Reading mutations in a minibinder for an insect gamma-glutamylcyclotransferase family protein

Target sequence: MNVTKVFVYGTLKQNEPNHYWILDKSEGFSRFICKAQTVEKYPLIIASRYNIPFLLDVPGQGHHVIGEVYEVDESMLKHLDVLEEHPDFYVREIREVQSENKRIDAWVYFIKKFRPNLLNEPFLEEYSSYGSHGKRYGEGENSHSSYDAQKDIQGIE

Starting binder, 64 residues: MTAKRELRQLRFRLHAVLREIYGEEELAEAMREYLSGLRGLSDEDAVAEARAILEEAEREVRER

Backbone model:
Amino acid sequence: MNVTKVFVYGTLKQNEPNHYWILDKSEGFSRFICKAQTVEKYPLIIASRYNIPFLLDVPGQGHHVIGEVYEVDESMLKHLDVLEEHPDFYVREIREVQSENKRIDAWVYFIKKFRPNLLNEPFLEEYSSYGSHGKRYGEGENSHSSYDAQKDIQGIE
Amino acid sequence: MTAKRELRQLRFRLHAVLREIYGEEELAEAMREYLSGLRGLSDEDAVAEARAILEEAEREVRER
């Protein structure tokens, strides 16, 4: 069984709204390894009408982002790619994260194309869907069938 | 709107509605059942199924 590591910082984390995706044993193998943080600083923001956490690929800005490392097989990685709409929306790349005294290479899902004013949003060190920011995941205008979070974030149309 | 983009929107809407129906404790299982029901469908068929599920769920919330 071929395994790789993925670092999750948002809704896939334990006790967060999409954690059930990474726990779904019918889709693949996963195992929690450790809590970690990114070696490099990145902006972690909450945006779009659905209050989605986005990690912007702007190294050196923001914080060393706190998250969780999971070991996953190829099937589970493909399942996570469905949720993140990789590579059309999030793009995953290998980055170094650190847990205690060890560094780990893990897949990290980034937004690489985004409207510049997203950098004016508050930068989070650690995401919580119930955090003090007050932005509950998934809340938005349900009457706007034309809304597209990807277009909103990317600043097109 | 592409079928994939529409499925993303429907998933967010359904997440909110199912949270209202089932509460936080059962939401994960409800969402897993929803996704399981779409497995193997073409994108277009998955959209049609997701719309039907959402409309039924929204109706249930309205009638409470």

The target site includes helical Tyr20 and Trp21, strand residue Ile52, and loops bearing Pro17, Tyr50, Glu85, Arg136, Tyr137 and Asp148. Every structure and binding outcome here comes from computation rather than experiment. Each candidate is compared with the parent, the best design so far, beginning with a binder that has no reliably modelled position on the target.

Q: Does R13L+R32K, in binder helices 1 and 2 respectively, weaken or strengthen the predicted grip? Neither arginine has a dependable contact.

A: Neither; it is essentially unchanged. The binder still has no clear placement, and the parent stays.

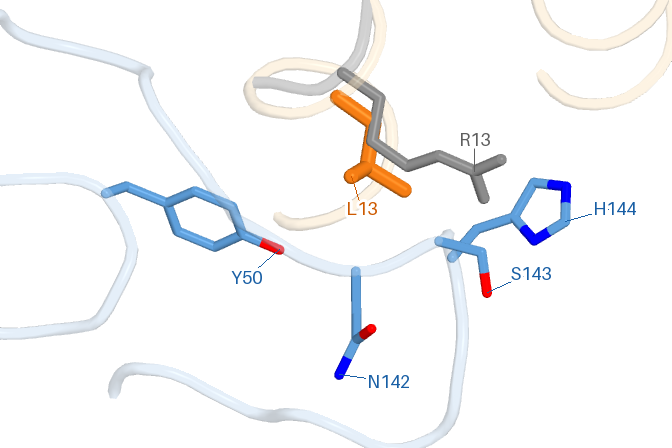
R13L near target Tyr50 and Ser143, with the old side chain gray, the new one orange and target residues blue. Dashes in these pictures mark polar contacts in a single prediction; the discussion ignores those that don't recur across predictions.

Q: What would you expect from H15Y+E24Y, again one mutation per helix at positions without established contacts?

A: Expect stronger binding; this becomes the parent. Binder Tyr15 packs on target Pro17 and Tyr137, while binder Tyr24 lies against target Asn15 and Glu16 and hydrogen-bonds to their backbone. The rings plausibly anchor both helices, though their contributions cannot be separated.

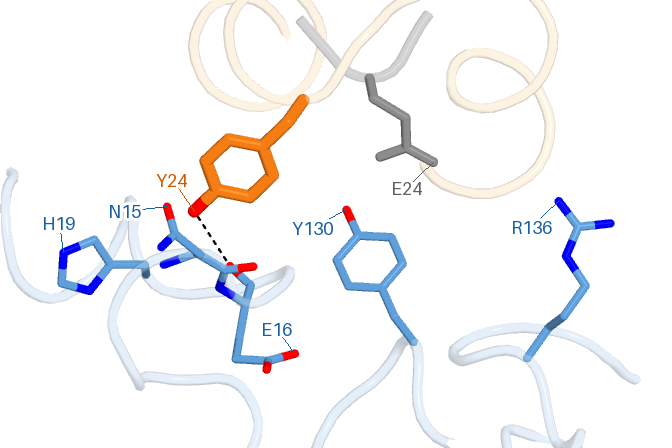
E24Y beside target Asn15, Glu16 and His19.

Q: Is Q9F+R39P a weaker or stronger predicted partner? Binder Gln9 hydrogen-bonds to target Tyr147's backbone, and loop residue Arg39 bonds to target Asp24, Ser26 and Glu27.

A: Far weaker, it appears. The pose becomes uncertain, perhaps because neither new side chain can form those polar bonds.

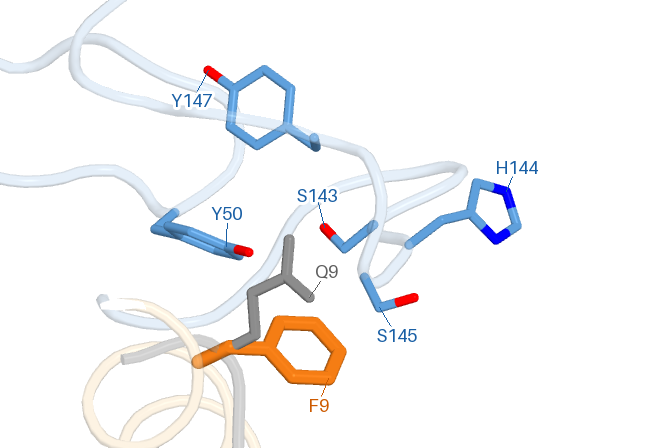
Q9F near target Tyr50 and Tyr147.

Q: Does R11L+L35M loosen or tighten the modelled grip? Binder Arg11 only brushes the area around target Trp21, while Leu35, in helix 2, rests on target Tyr20 and Trp21.

A: It loosens it, leaving no trustworthy pose. Methionine may fit those rings less well, or Arg11 may matter more than its light contacts suggest.

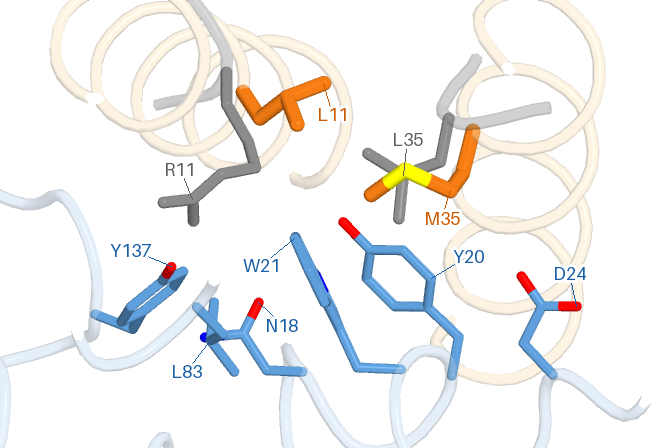
R11L+L35M around target Tyr20, Trp21 and Leu83.

Q: What would you expect from L35F alone, replacing the leucine against target Tyr20 and Trp21?

A: Expect much weaker binding, with no settled placement. Phenylalanine is also hydrophobic, so its larger, rigid shape is the likely problem.

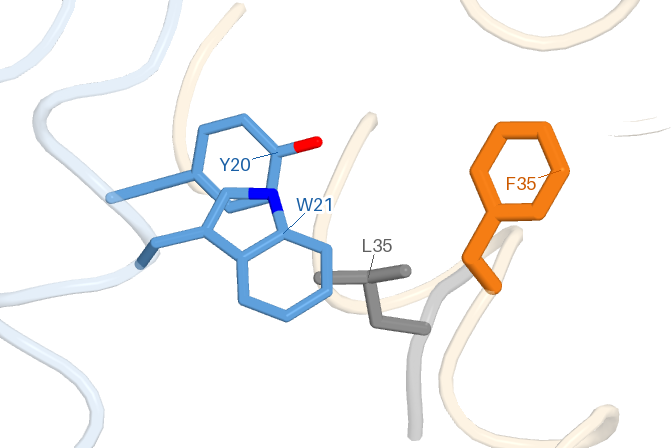
L35F beside target Tyr20 and Trp21.

Q: Is R11K+E20F predicted to be a weaker or stronger partner? Binder Arg11 makes glancing contacts, and Glu20, in helix 1, forms a salt bridge with target Arg136.

A: Much weaker, and the model cannot place it reliably. Phenylalanine cannot keep the salt bridge, but the lysine may share the blame.

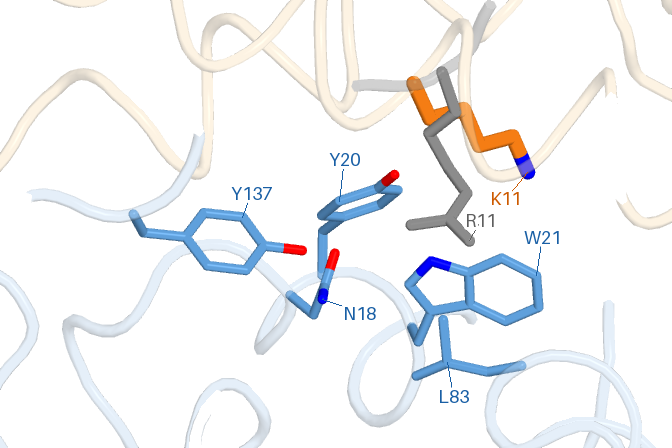
R11K near target Asn18, Trp21 and Leu83.

Q: Does Y15Q+R19M weaken or strengthen the computed grip? Binder Tyr15 covers target Pro17 and Tyr137; Arg19 lies against target Arg136, despite their like charges, and hydrogen-bonds to Tyr137's backbone.

A: It weakens it greatly, and the pose is in doubt. Losing a ring and a hydrogen bond probably outweighs any relief from repulsion.

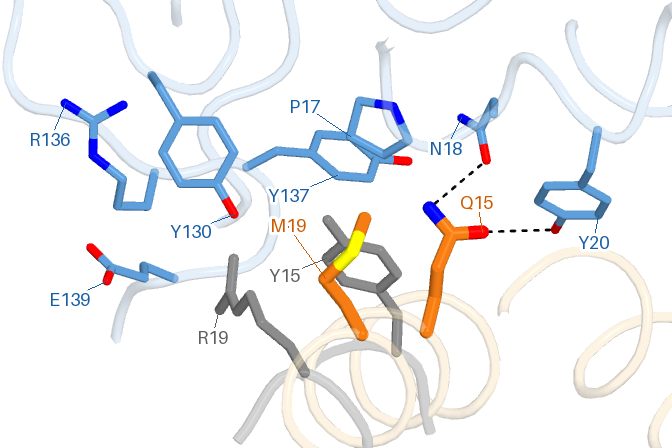
Y15Q+R19M near target Pro17, Arg136 and Tyr137.

Q: What would you expect from A28L+L35G in helix 2? Binder Ala28 grazes target Tyr20, and Leu35 packs on Tyr20 and Trp21.

A: Expect far weaker binding, without a dependable pose. Glycine offers no side chain for packing and tends to destabilize helices, which could explain the result whatever Leu28 does.

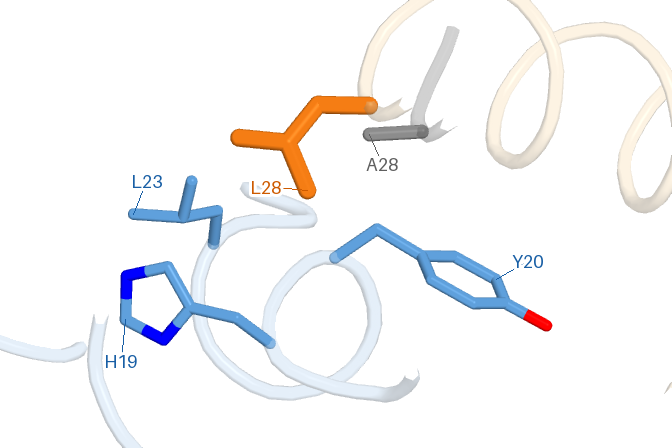
A28L near target His19, Tyr20 and Leu23.

Q: Is Y15M, replacing only the ring on target Pro17 and Tyr137, a weaker or stronger predicted partner?

A: Far weaker, with an unresolved placement. Proline and tyrosine both pack well against flat aromatic faces, which flexible methionine presumably cannot imitate.

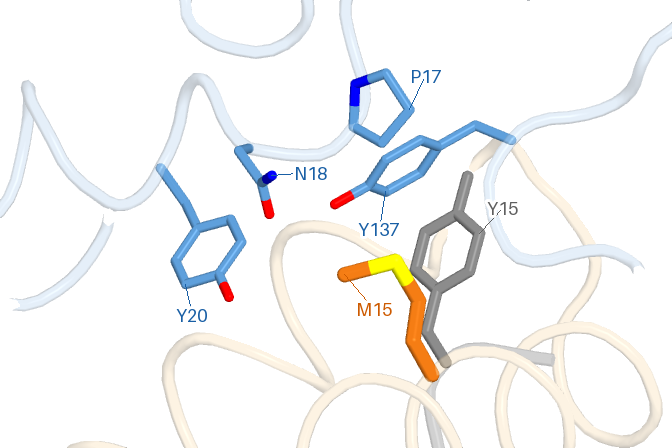
Y15M beside target Pro17 and Tyr137.

Q: Does R5K, early in helix 1, alter the predicted grip? Binder Arg5 forms a salt bridge with target Asp148, close to positively charged Lys151.

A: It is essentially unchanged, so the parent stays. Lysine keeps the same contacts, suggesting that either positive side chain serves.

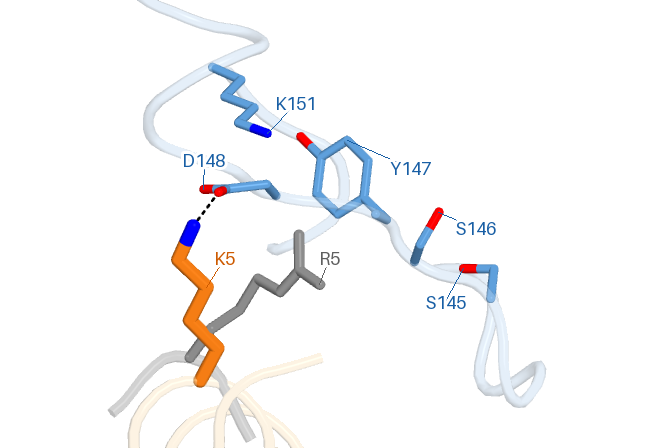
R5K near target Asp148 and Lys151.

Q: What would you expect from K4R+R8Y in helix 1? Binder Lys4 scarcely reaches target Asp88, while Arg8 forms salt bridges with target Glu85 and Asp148.

A: Expect weaker binding. Arg4 finds no stable partner, and Tyr8 packs on target Glu85 and Phe89 without pairing charges. Binder Gln9 and Ala16 gain contacts, apparently too little to offset the lost bridges.

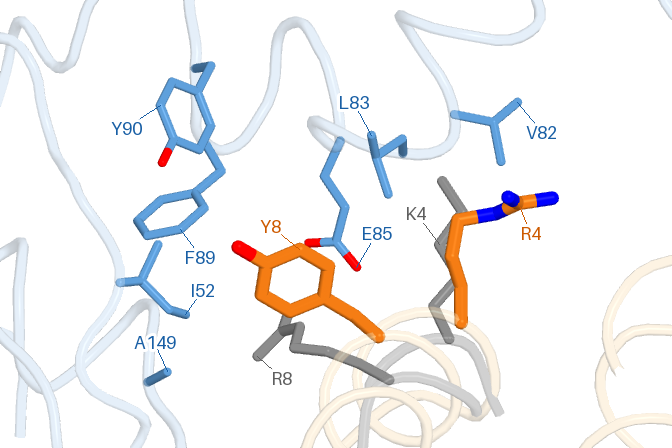
K4R+R8Y, with target Glu85, Phe89 and Ala149.

Q: Is Y15W+Y24N a weaker or stronger partner in the model? These binder tyrosines contact target Pro17 and Tyr137, and Asn15 and Glu16, respectively.

A: Much weaker; no convincing pose remains. Tryptophan may be too bulky or asparagine too short, and the pair cannot tell us which.

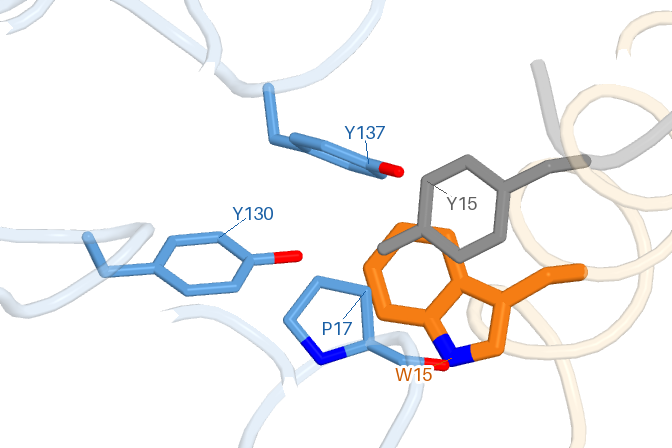
Y15W near target Pro17, Tyr130 and Tyr137.

Q: Does F12Y weaken or strengthen the predicted grip? Binder Phe12, in helix 1, nestles against target Tyr50, Ile52 and Tyr137.

A: It strengthens it greatly and becomes the parent. Tyr12 keeps the same neighbours. Elsewhere, binder Met1, Arg5 and Gln9 gain contacts with target Asp148, Gln150 and Tyr50, respectively, while Arg8 loses its bridge to Asp148 and Arg39 its bond to Ser26. The helix may settle differently, but no hydrogen bond from the added hydroxyl explains the gain.

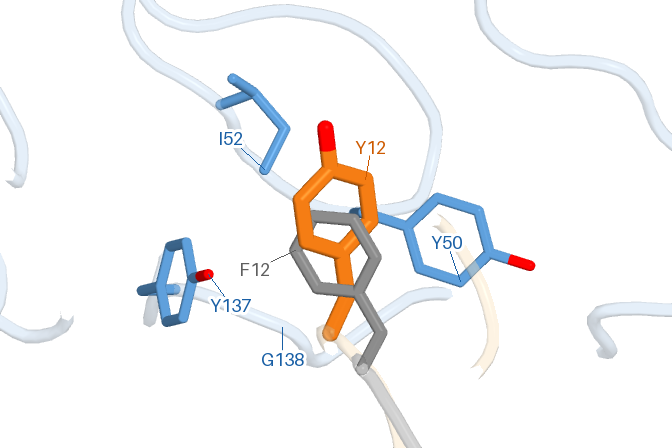
F12Y among target Tyr50, Ile52 and Tyr137.

Q: What would you expect from R8Y+R13D? Binder Arg8 now bridges to target Glu85, packs on Phe89 and hydrogen-bonds to Gln150; Arg13 leans on target Tyr50.

A: Expect much weaker binding. Tyr8 keeps only packing on Glu85, Asp13 hardly reaches Tyr50, and binder Gln9 loses its bond to Tyr50. Removing two positive charges and adding a negative one probably suits this partly acidic surface poorly.

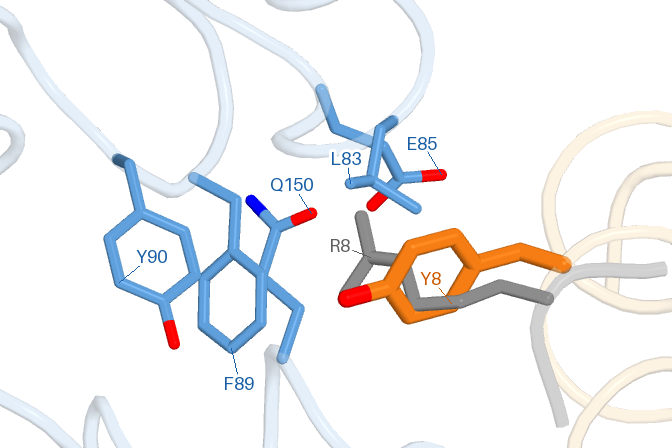
R8Y near target Glu85, Phe89 and Gln150.

Q: Is E20A, at the binder glutamate paired with target Arg136, a weaker or stronger predicted partner?

A: Weaker, it appears. Ala20 makes no lasting contact, and new packing of binder Arg11 on target Trp21 does not compensate. The salt bridge seems useful in this parent.

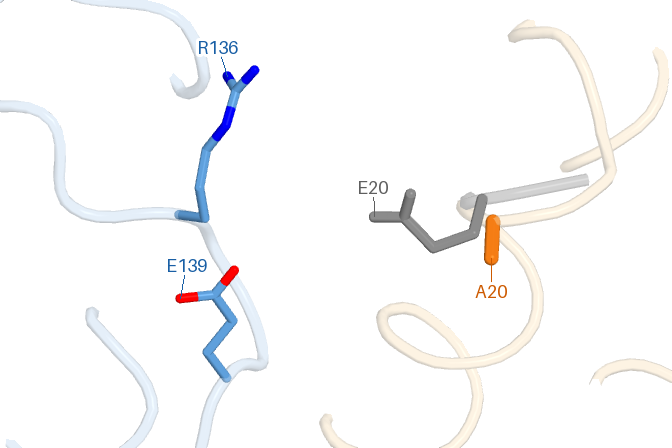
E20A near target Arg136 and Glu139.

Q: Does E20Q+A28Q weaken or strengthen the modelled grip? Binder Glu20 pairs with target Arg136, and Ala28 just skims target Tyr20.

A: It strengthens it, giving a new parent. Gln20 has no steady contact, but Gln28 packs on target Tyr20 and hydrogen-bonds to the backbone of Pro17 and Tyr20. Binder Arg11 again meets target Trp21. The new bonds plausibly outweigh the lost bridge, though neither mutation is tested alone.

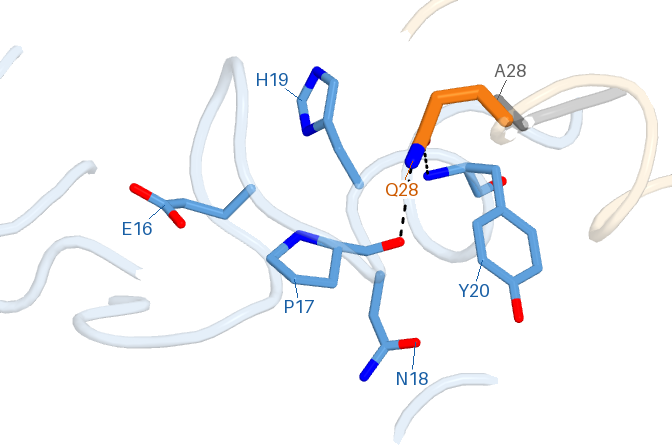
A28Q beside target Pro17 and Tyr20.

Q: What would you expect from Y15L+M31L? Binder Tyr15 sits on target Pro17 and Tyr137, and Met31, in helix 2, on target Tyr20.

A: Expect far weaker binding. Both leucines keep those partners, yet binder Arg13, Arg19 and Leu35 lose packing on target Tyr50, Arg136 and Tyr20, respectively. The changed shapes may shift the whole binder.

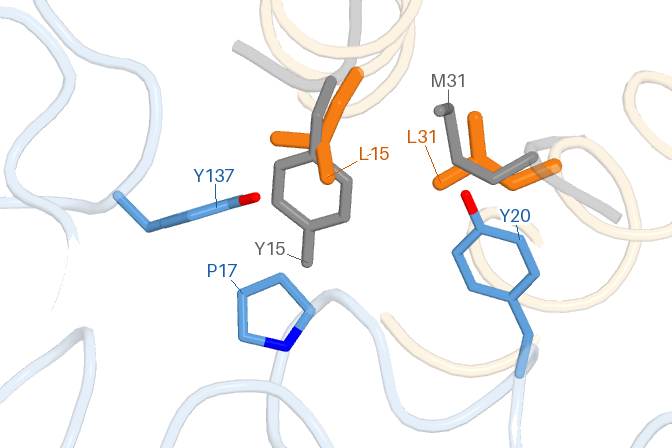
Y15L+M31L near target Pro17, Tyr20 and Tyr137.

Q: Is Q9N+Y12P a weaker or stronger predicted partner? Binder Gln9 hydrogen-bonds to target Tyr50 and the backbone of Tyr147 and Ala149; Tyr12 packs on target Tyr50, Ile52 and Tyr137.

A: Apparently neither, so the parent stays. Asn9 still touches Tyr50 but keeps only the Tyr147 bond, and Pro12 loses Ile52. Binder Arg8 regains its bridge to target Asp148, while Met1 and Arg5 lose or exchange contacts. Proline usually disrupts helices, and these contacts do not fully explain its tolerance.

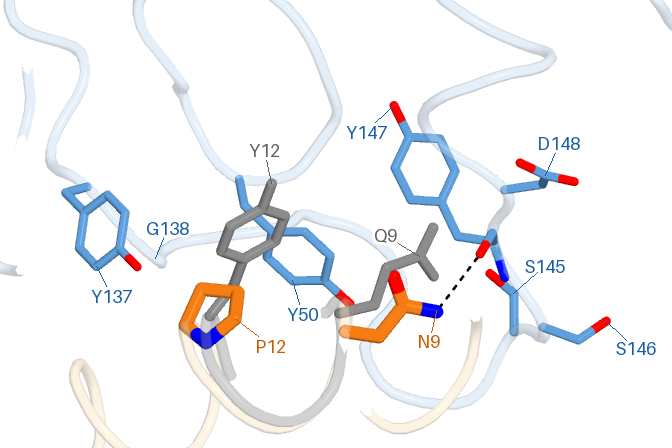
Q9N+Y12P near target Tyr50, Tyr137 and Tyr147.

The best design carries F12Y+H15Y+E20Q+E24Y+A28Q and is predicted to bind far better than the start, with a confidently modelled interface.

Final sequence: MTAKRELRQLRYRLYAVLRQIYGYEELQEAMREYLSGLRGLSDEDAVAEARAILEEAEREVRER

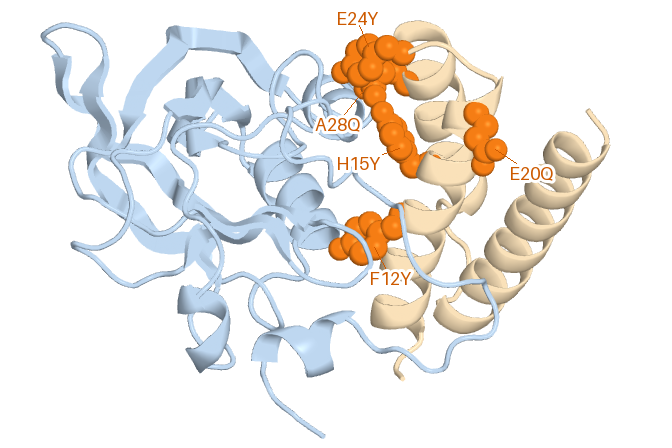
The final complex, with the target pale blue, the binder pale orange and side chains that differ from the start as orange spheres.

The predictions favor a binder whose first helix presents tyrosine at position 15 to target Pro17 and Tyr137. Methionine alone fares much worse there, as do glutamine, tryptophan and leucine in paired mutations. At binder position 12, facing target Tyr50, Ile52 and Tyr137, tyrosine beats phenylalanine, although the proline candidate suggests an aromatic ring is not indispensable.

On the second helix, the favored design uses Tyr24 and Gln28 to hydrogen-bond to the target backbone between Asn15 and Tyr20, with Met31 on target Tyr20 and Leu35 on Tyr20 and Trp21. Phenylalanine is best avoided at position 35, and candidates with methionine or glycine there also lose ground.

Around this core, the models favor positive binder residues facing target acids: arginine or lysine at position 5 for Asp148, Arg8 for Glu85 and Arg39 for Glu27. They also keep an amide at position 9 for the target backbone near Tyr147. Candidates that trade such polar contacts for nonpolar or aromatic side chains are predicted to bind more weakly, and the salt bridge from binder position 20 is given up profitably only when new hydrogen bonds arrive with the change.